# Nanobody design against a Hyphomicrobiales ester cyclase

Target, an ester cyclase from Hyphomicrobiales: MSITDNKALVARFYEAFNTDNADIFRTVLSPVWTDHPEAPGQIPGPEGLIGVVGTFRKAFEGLHITPEQVVAEADHVVVRIRLEGHHIKDFYGHAPSGKHAVFHGMDMHRIENGAIAETWHFEDFSSLVT

Starting nanobody, numbered sequentially along the chain: EVQLVESGGGLVQAGGFLRLSCELRGSTFSDYAMAWFRQAPGKEREFVAGMYRSPYYAEFVKGRFTISRDNAKSTVYLQMSSLKPEDTAIYFCARSSKTYFLNDEDFYDYWGRGTQVTVSS

Backbone model:
């Protein structure tokens, strides 16, 4: 699989996030996909991610992820992301601010057998703590 | 047919400013990322700025250029200031495919013909 094919697969992951499309997630993620770190209570595979995105969307109205920059080599795709939305409900114990929130982050996806097999991610959620 | 029509290029002295405009015709606008790329003679085309909801800029133009969009007019803008001779290039407007990375030209499916920007010292 080419680097271009790997990037296209990952771009569909962000489309699925932005459209809340469970079927696209099931198509682009391995059935045994693993997430690093896992959210509290997240199960493995696409169903775990669908649940996490649902939780995120309940708490943040107008939730959107922008894939700003991509770097790819071999079977890995790294994306710099911007997450944003209006914080209107509790999110993992954090009371809603009622404000537009922005979170910067990075995702690294490993591609195997035409699917995203594994994702490492870090987001700066520090605005939620203070 | 889908068309991107750039305007606003021209000759300007170093330190000057220009405002590029690009109107998208024949397509919905608000659902797509829009970007500016440029190509100097003998060089590969390179990303300048892009946005869907929020702007993102190449490092070489941060602080000097501002991208904005007007969804009602189906138009994206590039406000260029503190222009340098190195900014001399043909500037292309592009509309993303349904999936995108803002900085990756492979994820843009419609392109304007370009508008020349020439910065003299």
């Amino acid at each position: 699989m080419s680097i271009t094919d790997n990037k296209a697969l990952v771009a569909r992951f962000y489309e699925a996030f932005n459209t809340d499309n469970a079927d696209i997630f099931r198509t682009v993620l391995s059935p045994v996909w693993t997430d690093h770190p896992e959210a509290p209570g997240q199960i493995p595979g696409p169903e775990g991610l669908i649940g996490v995105v649902g939780t995120f969307r309940k708490a943040f109205e107008g939730l959107h992820i922008t894939p700003e920059q991509v770097v790819a080599e071999a079977d890995h795709v790294v994306v710099r992301i911007r997450l944003e939305g209006h914080h209107i409900k509790d999110f993992y114990g954090h009371a809603p601010s009622g404000k537009h929130a922005v979170f910067h982050g990075m995702d690294m996806h490993r591609i195997e057998n035409g699917a995203i097999a594994e994702t490492w991610h870090f987001e700066d959620f520090s605005s939620l703590v203070t | 047919e889908v068309q991107l029509v750039e305007s606003g290029g021209g000759l300007v002295q170093a330190g000057g400013f220009l405002r590029l405009s690009c109107e998208l015709r024949g397509s919905t606008f608000s659902d797509y990322a829009m970007a500016w790329f440029r190509q100097a003679p003998g060089k590969e085309r390179e990303f300048v700025a892009g946005m869907y909801r929020s702007p993102y800029y190449a490092e070489f133009v941060k602080g000097r250029f501002t991208i904005s969009r007007d969804n009602a007019k189906s138009t994206v803008y590039l406000q260029m200031s503190s222009l340098k001779p190195e900014d001399t290039a043909i500037y292309f407007c592009a509309r993303s495919s349904k999936t995108y990375f803002l900085n990756d030209e492979d994820f843009y499916d419609y392109w304007g013909r370009g508008t020349q920007v020439t910065v003299s010292s």

All structures and binding effects here are model predictions, not experimental findings.

## The CDR3 core

Binding-wise, the F101→Y mutant is predicted to be impaired relative to the starting design, the first template. Binder F101 lies against target helix residues K7, V10, A11 and Y14 and strand residues P67, V70 and V79. A hydroxyl may be hard to accommodate in this largely nonpolar pocket, but the mutant cannot be placed reliably enough to tell. F101 stays.

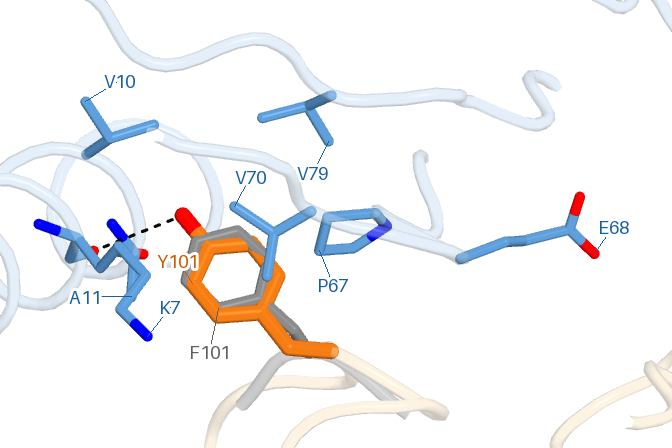
F101→Y beside target K7, V10, A11, P67, E68, V70 and V79, with the old side chain gray, the new one orange and target residues blue. Dashes in these pictures mark polar contacts in a single prediction; the description keeps to bonds found in a majority of the models.

Under L102→T, the modelled interface becomes much weaker. Binder L102 rests on target T66 and E68 while its backbone hydrogen-bonds to that of P67. The mutant has no dependable binding geometry, perhaps because the shorter, more polar threonine covers this strand poorly. Leucine is kept.

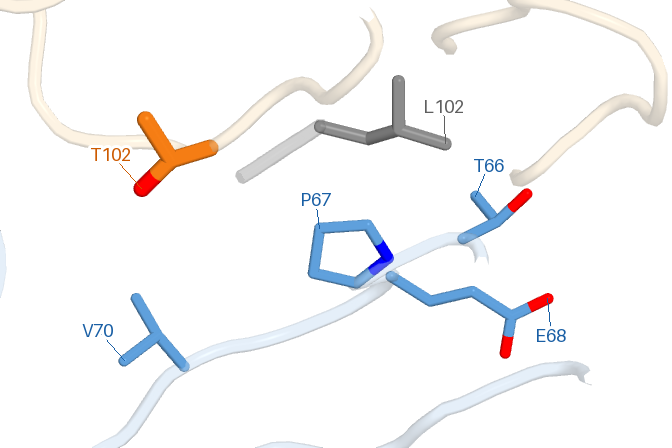
L102→T, overlaid on the template's pose, near target T66, P67, E68 and V70.

The binder bearing Y100→W is predicted to engage the target more tightly than the template does. Tyrosine touches only target P67, whereas tryptophan also reaches T66. The broader ring plausibly adds enough packing to outweigh a lost contact between binder R53 and target E84. This mutant becomes the template.

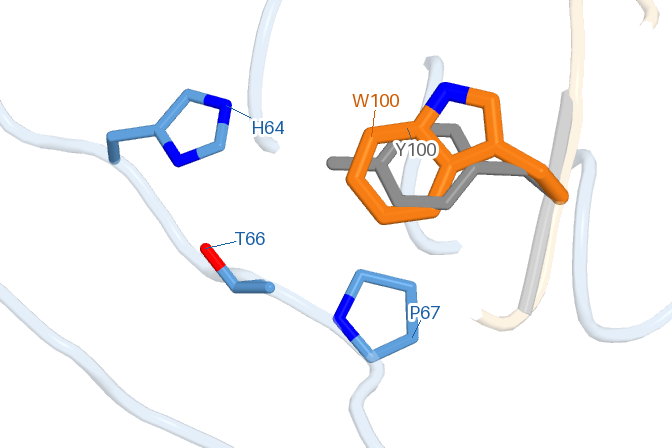
Y100→W beside target H64, T66 and P67.

By the model's reckoning, T99→N + F101→S + L102→M gives a far weaker binder than the template, with no settled position on the target. Binder T99 normally meets target A11, R12 and E15. Serine in place of the large ring at 101 would leave the pocket mostly empty, although the three effects cannot be separated. None of the mutations is retained.

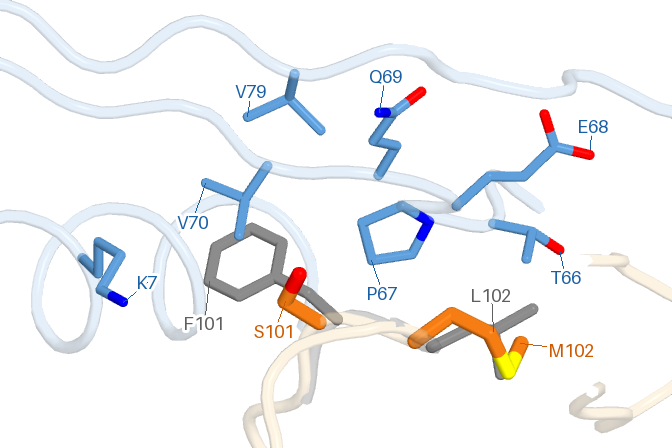
F101→S + L102→M, overlaid on the template's pose, near target K7, T66, P67, E68, Q69, V70 and V79.

## CDR2 and CDR3 across the strands and helix

The Y56→F + T99→L + W100→Y mutant is expected to bind more strongly. In CDR2, F56 gives up tyrosine's hydrogen bonds to target Q69 and R80 but still lies against both and E68. L99 meets the same target helix residues as threonine, while restoring Y100 loses the contact with target T66. Greater nonpolar coverage at 56 or 99 may explain the gain, but neither mutation is isolated. All three carry forward into the new template.

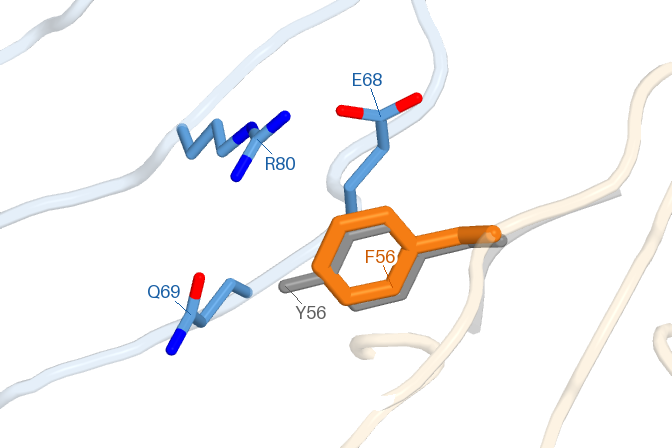
Y56→F beside target E68, Q69 and R80.

Under L102→R, predicted affinity goes down sharply. In this template, binder L102 forms backbone hydrogen bonds with target P67 and E68. Arginine might seem a natural partner for E68, yet no credible complex emerges, suggesting that a long, charged side chain cannot replace leucine's packing. The template is unchanged.

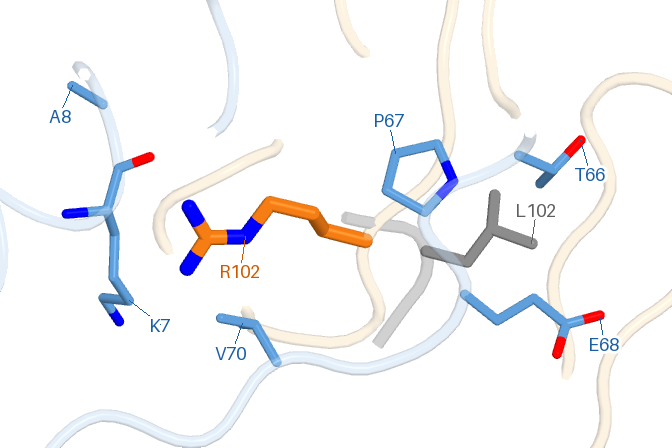
L102→R, overlaid on the template's pose, near target K7, A8, T66, P67, E68 and V70.

In predicted binding, the R53→N + Y100→H + F107→H mutant is severely impaired and is set aside. Binder R53 hydrogen-bonds to the backbone of target G62 and leans on H64, Y100 covers target P67, and F107 contacts target K7 and A8. Smaller replacements could loosen all three sites, but the mutant's placement is uncertain and no single mutation can be blamed.

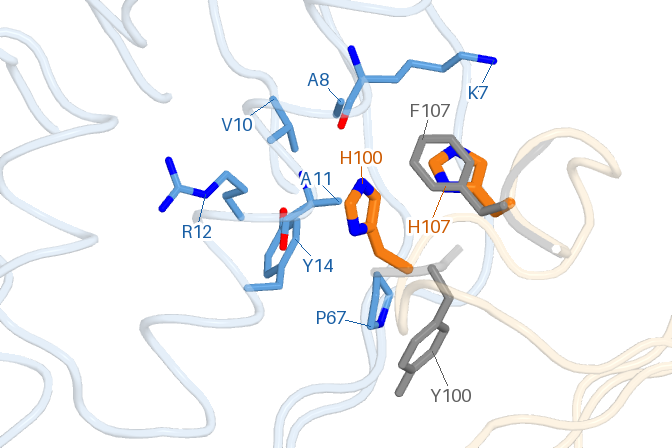
Y100→H + F107→H, overlaid on the template's pose, near target K7, A8, V10, A11, R12, Y14 and P67.

Under Y100→L, the computed interface becomes weaker. Tyrosine sits against target P67, whereas leucine only grazes P67 and A11. Together with the tryptophan result, this suggests that a broad aromatic face suits the proline better than an aliphatic side chain does. Y100 remains.

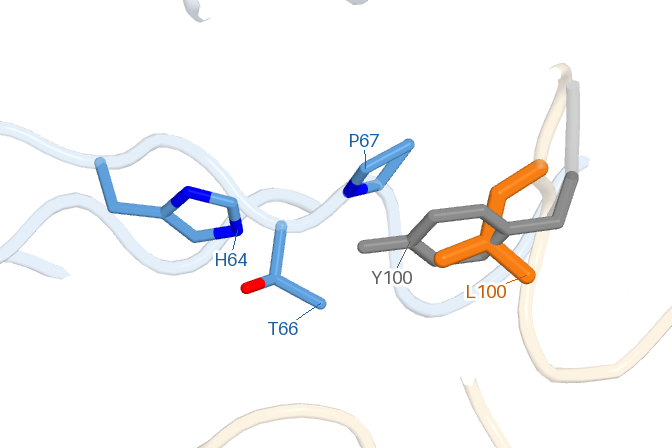
Y100→L beside target H64, T66 and P67.

The binder bearing L99→V is predicted to engage the target about as tightly as the template does. Both side chains touch target A11, R12 and E15, so this helix surface appears to accept either length. The template keeps L99.

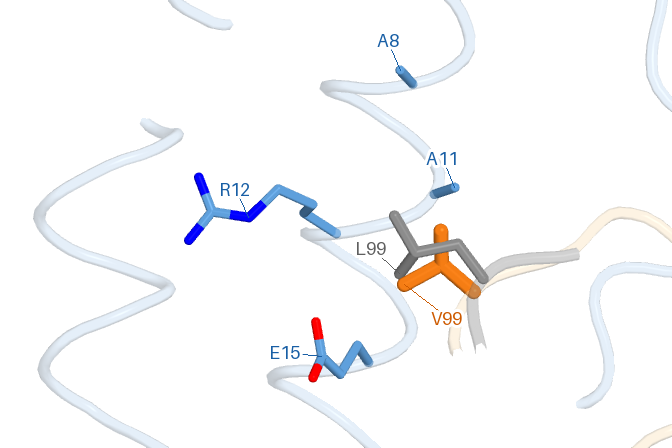
L99→V beside target A8, A11, R12 and E15.

By the model's reckoning, the L102→F mutant is about as good a binder as the template. Phenylalanine preserves the packing on target T66 and E68 and the backbone hydrogen bond to E68. The bond to P67 disappears, as does the backbone bond from binder N103 to target E68. The larger nonpolar surface may offset those losses, but with no net gain, L102 stays.

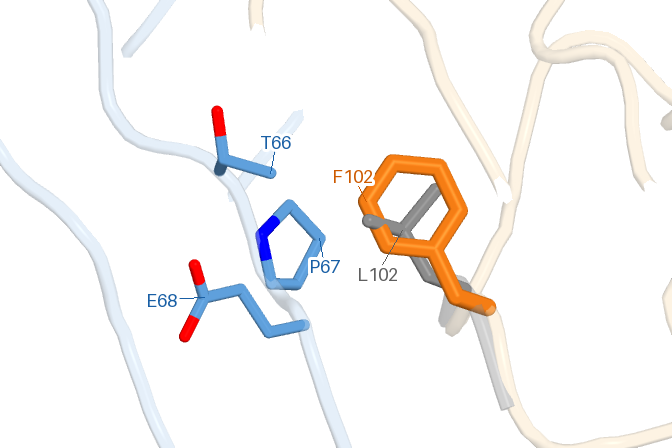
L102→F beside target T66, P67 and E68.

The R53→G + F56→Y + L99→T mutant is expected to bind far less strongly and is dropped. It restores the starting residues at 56 and 99 and removes the side chain that reaches target G62 and H64. Losing that CDR2 support could matter, but the model finds no convincing arrangement, and the reversions may also contribute.

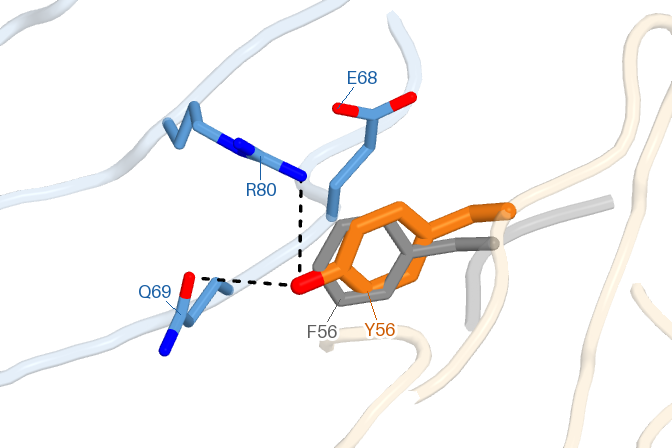
F56→Y beside target E68, Q69 and R80.

## The pocket and its neighboring strand

Under F101→Y, now on the template carrying F56 and L99, predicted affinity goes up. Tyrosine keeps the packing on target K7, A11, P67, V70 and V79, loses V10 and Y14, and adds hydrogen bonds to the backbone of K7 and A11. Those bonds plausibly satisfy the hydroxyl inside the pocket. The same mutation hurt the starting design, which differs only at 56 and 99, and the contacts do not explain this dependence on context. Y101 joins the template.

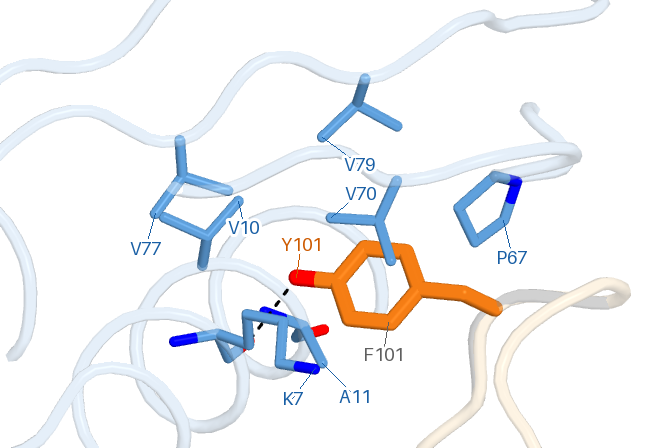
F101→Y beside target K7, V10, A11, P67, V70, V77 and V79.

As for modelled binding, the L102→Y mutant is greatly impaired. Leucine's contacts along target T66, P67 and E68 give way to a complex too uncertain to interpret. Since phenylalanine was tolerated, the hydroxyl may be the problem, although that comparison predates Y101. Leucine is retained.

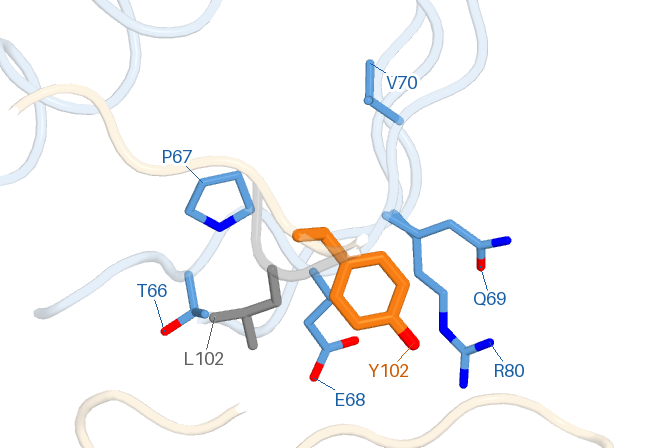
L102→Y, overlaid on the template's pose, near target T66, P67, E68, Q69, V70 and R80.

Under Y101→W, the predicted interface becomes far weaker, and the binder's position is no longer well defined. Tryptophan lacks the hydroxyl that can bond to the target helix backbone, and its double ring is probably too bulky for the space between K7, A11, P67, V70 and V79. The template keeps Y101.

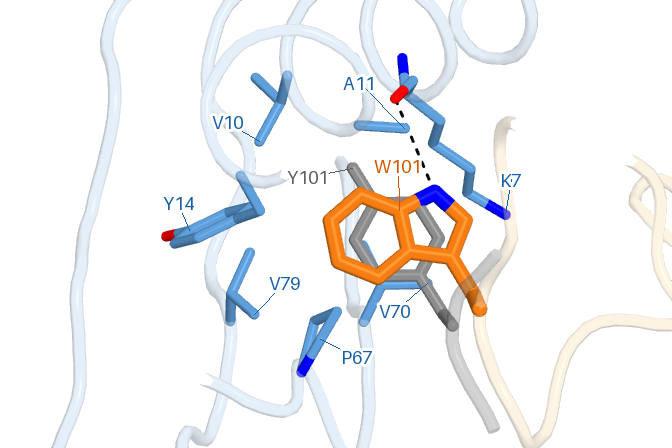
Y101→W beside target K7, V10, A11, Y14, P67, V70 and V79.

## The CDR2 contact on the strands

The binder bearing F56→Q is predicted to engage the target much less tightly than the template does. Phenylalanine spans target E68, Q69 and R80. Glutamine gains hydrogen bonds to E68 and R80 but packs only against E68. Such bonds compete with water and apparently cannot make up for the ring's coverage. F56 stays.

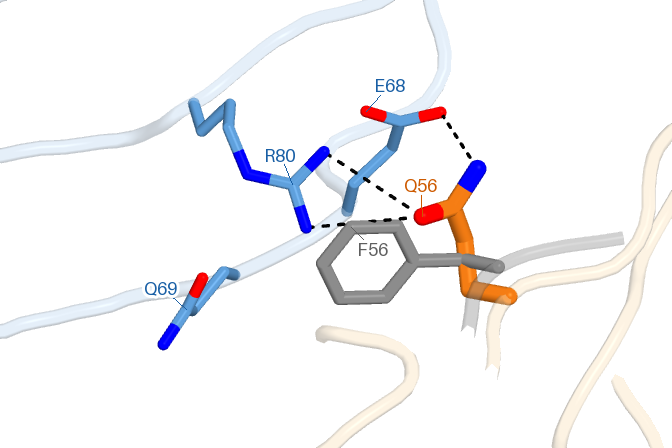
F56→Q beside target E68, Q69 and R80.

By the model's reckoning, the F56→H mutant is a weaker binder than the template and is not adopted. Histidine keeps the contact with target E68 but loses Q69 and R80. Its smaller, more polar ring seems unable to cover the patch, though the penalty is milder than with glutamine.

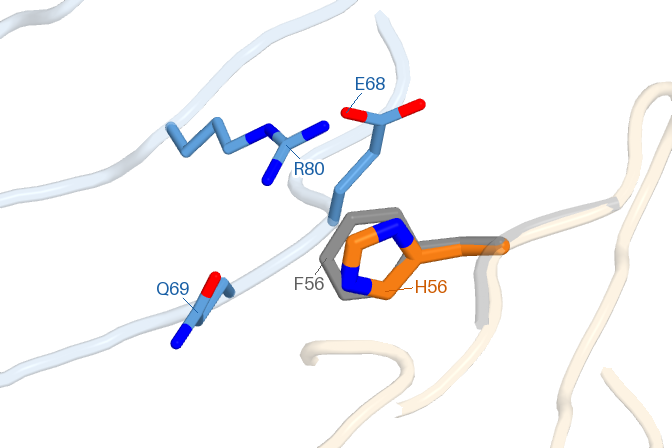
F56→H beside target E68, Q69 and R80.

## The complete interface

The best design carries Y56→F + T99→L + F101→Y relative to the start. It is predicted to bind far better, and its modelled interface is a confident one.

Final sequence: EVQLVESGGGLVQAGGFLRLSCELRGSTFSDYAMAWFRQAPGKEREFVAGMYRSPFYAEFVKGRFTISRDNAKSTVYLQMSSLKPEDTAIYFCARSSKLYYLNDEDFYDYWGRGTQVTVSS

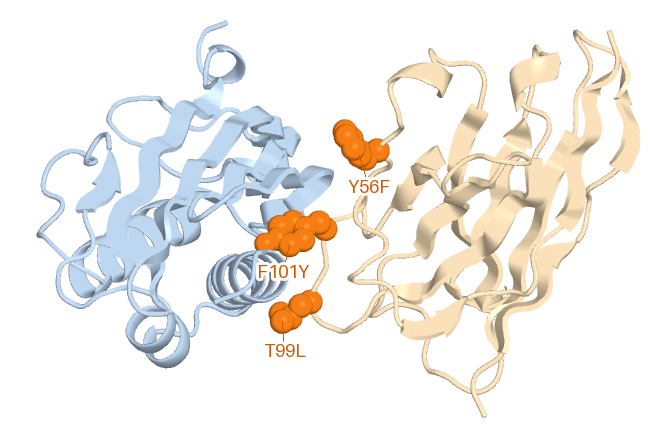
The whole final complex, with the target pale blue, the binder pale orange and side chains that differ from the start as orange spheres.

The predictions favor a CDR3 anchored between the target's helix and strands by a six-membered aromatic ring at binder 101. Tyrosine is preferred there once F56 and L99 are present, while tryptophan fares badly. At binder 102, leucine or phenylalanine suits target T66 and E68, alongside backbone pairing with the strand. Threonine, arginine and tyrosine are best avoided there.

Around this core, the predictions favor a large aromatic at binder 100 over target P67, and leucine or valine at 99 against the helix. Tryptophan at 100 helped the starting design but was not tried with the final residues. Binder 56 does better with phenylalanine across target E68, Q69 and R80 than with glutamine or histidine, even though the patch is polar.

Other contacts look worth preserving, although none is tested alone. In CDR2, Y52 and R53 meet target H64, R53 bonds to the G62 backbone, and S54 bonds to target R82. In CDR3, N103 bonds to the backbone of target E68 and V70, the acidic D104 and D106 form salt bridges with target K7, and F107 covers K7 and A8.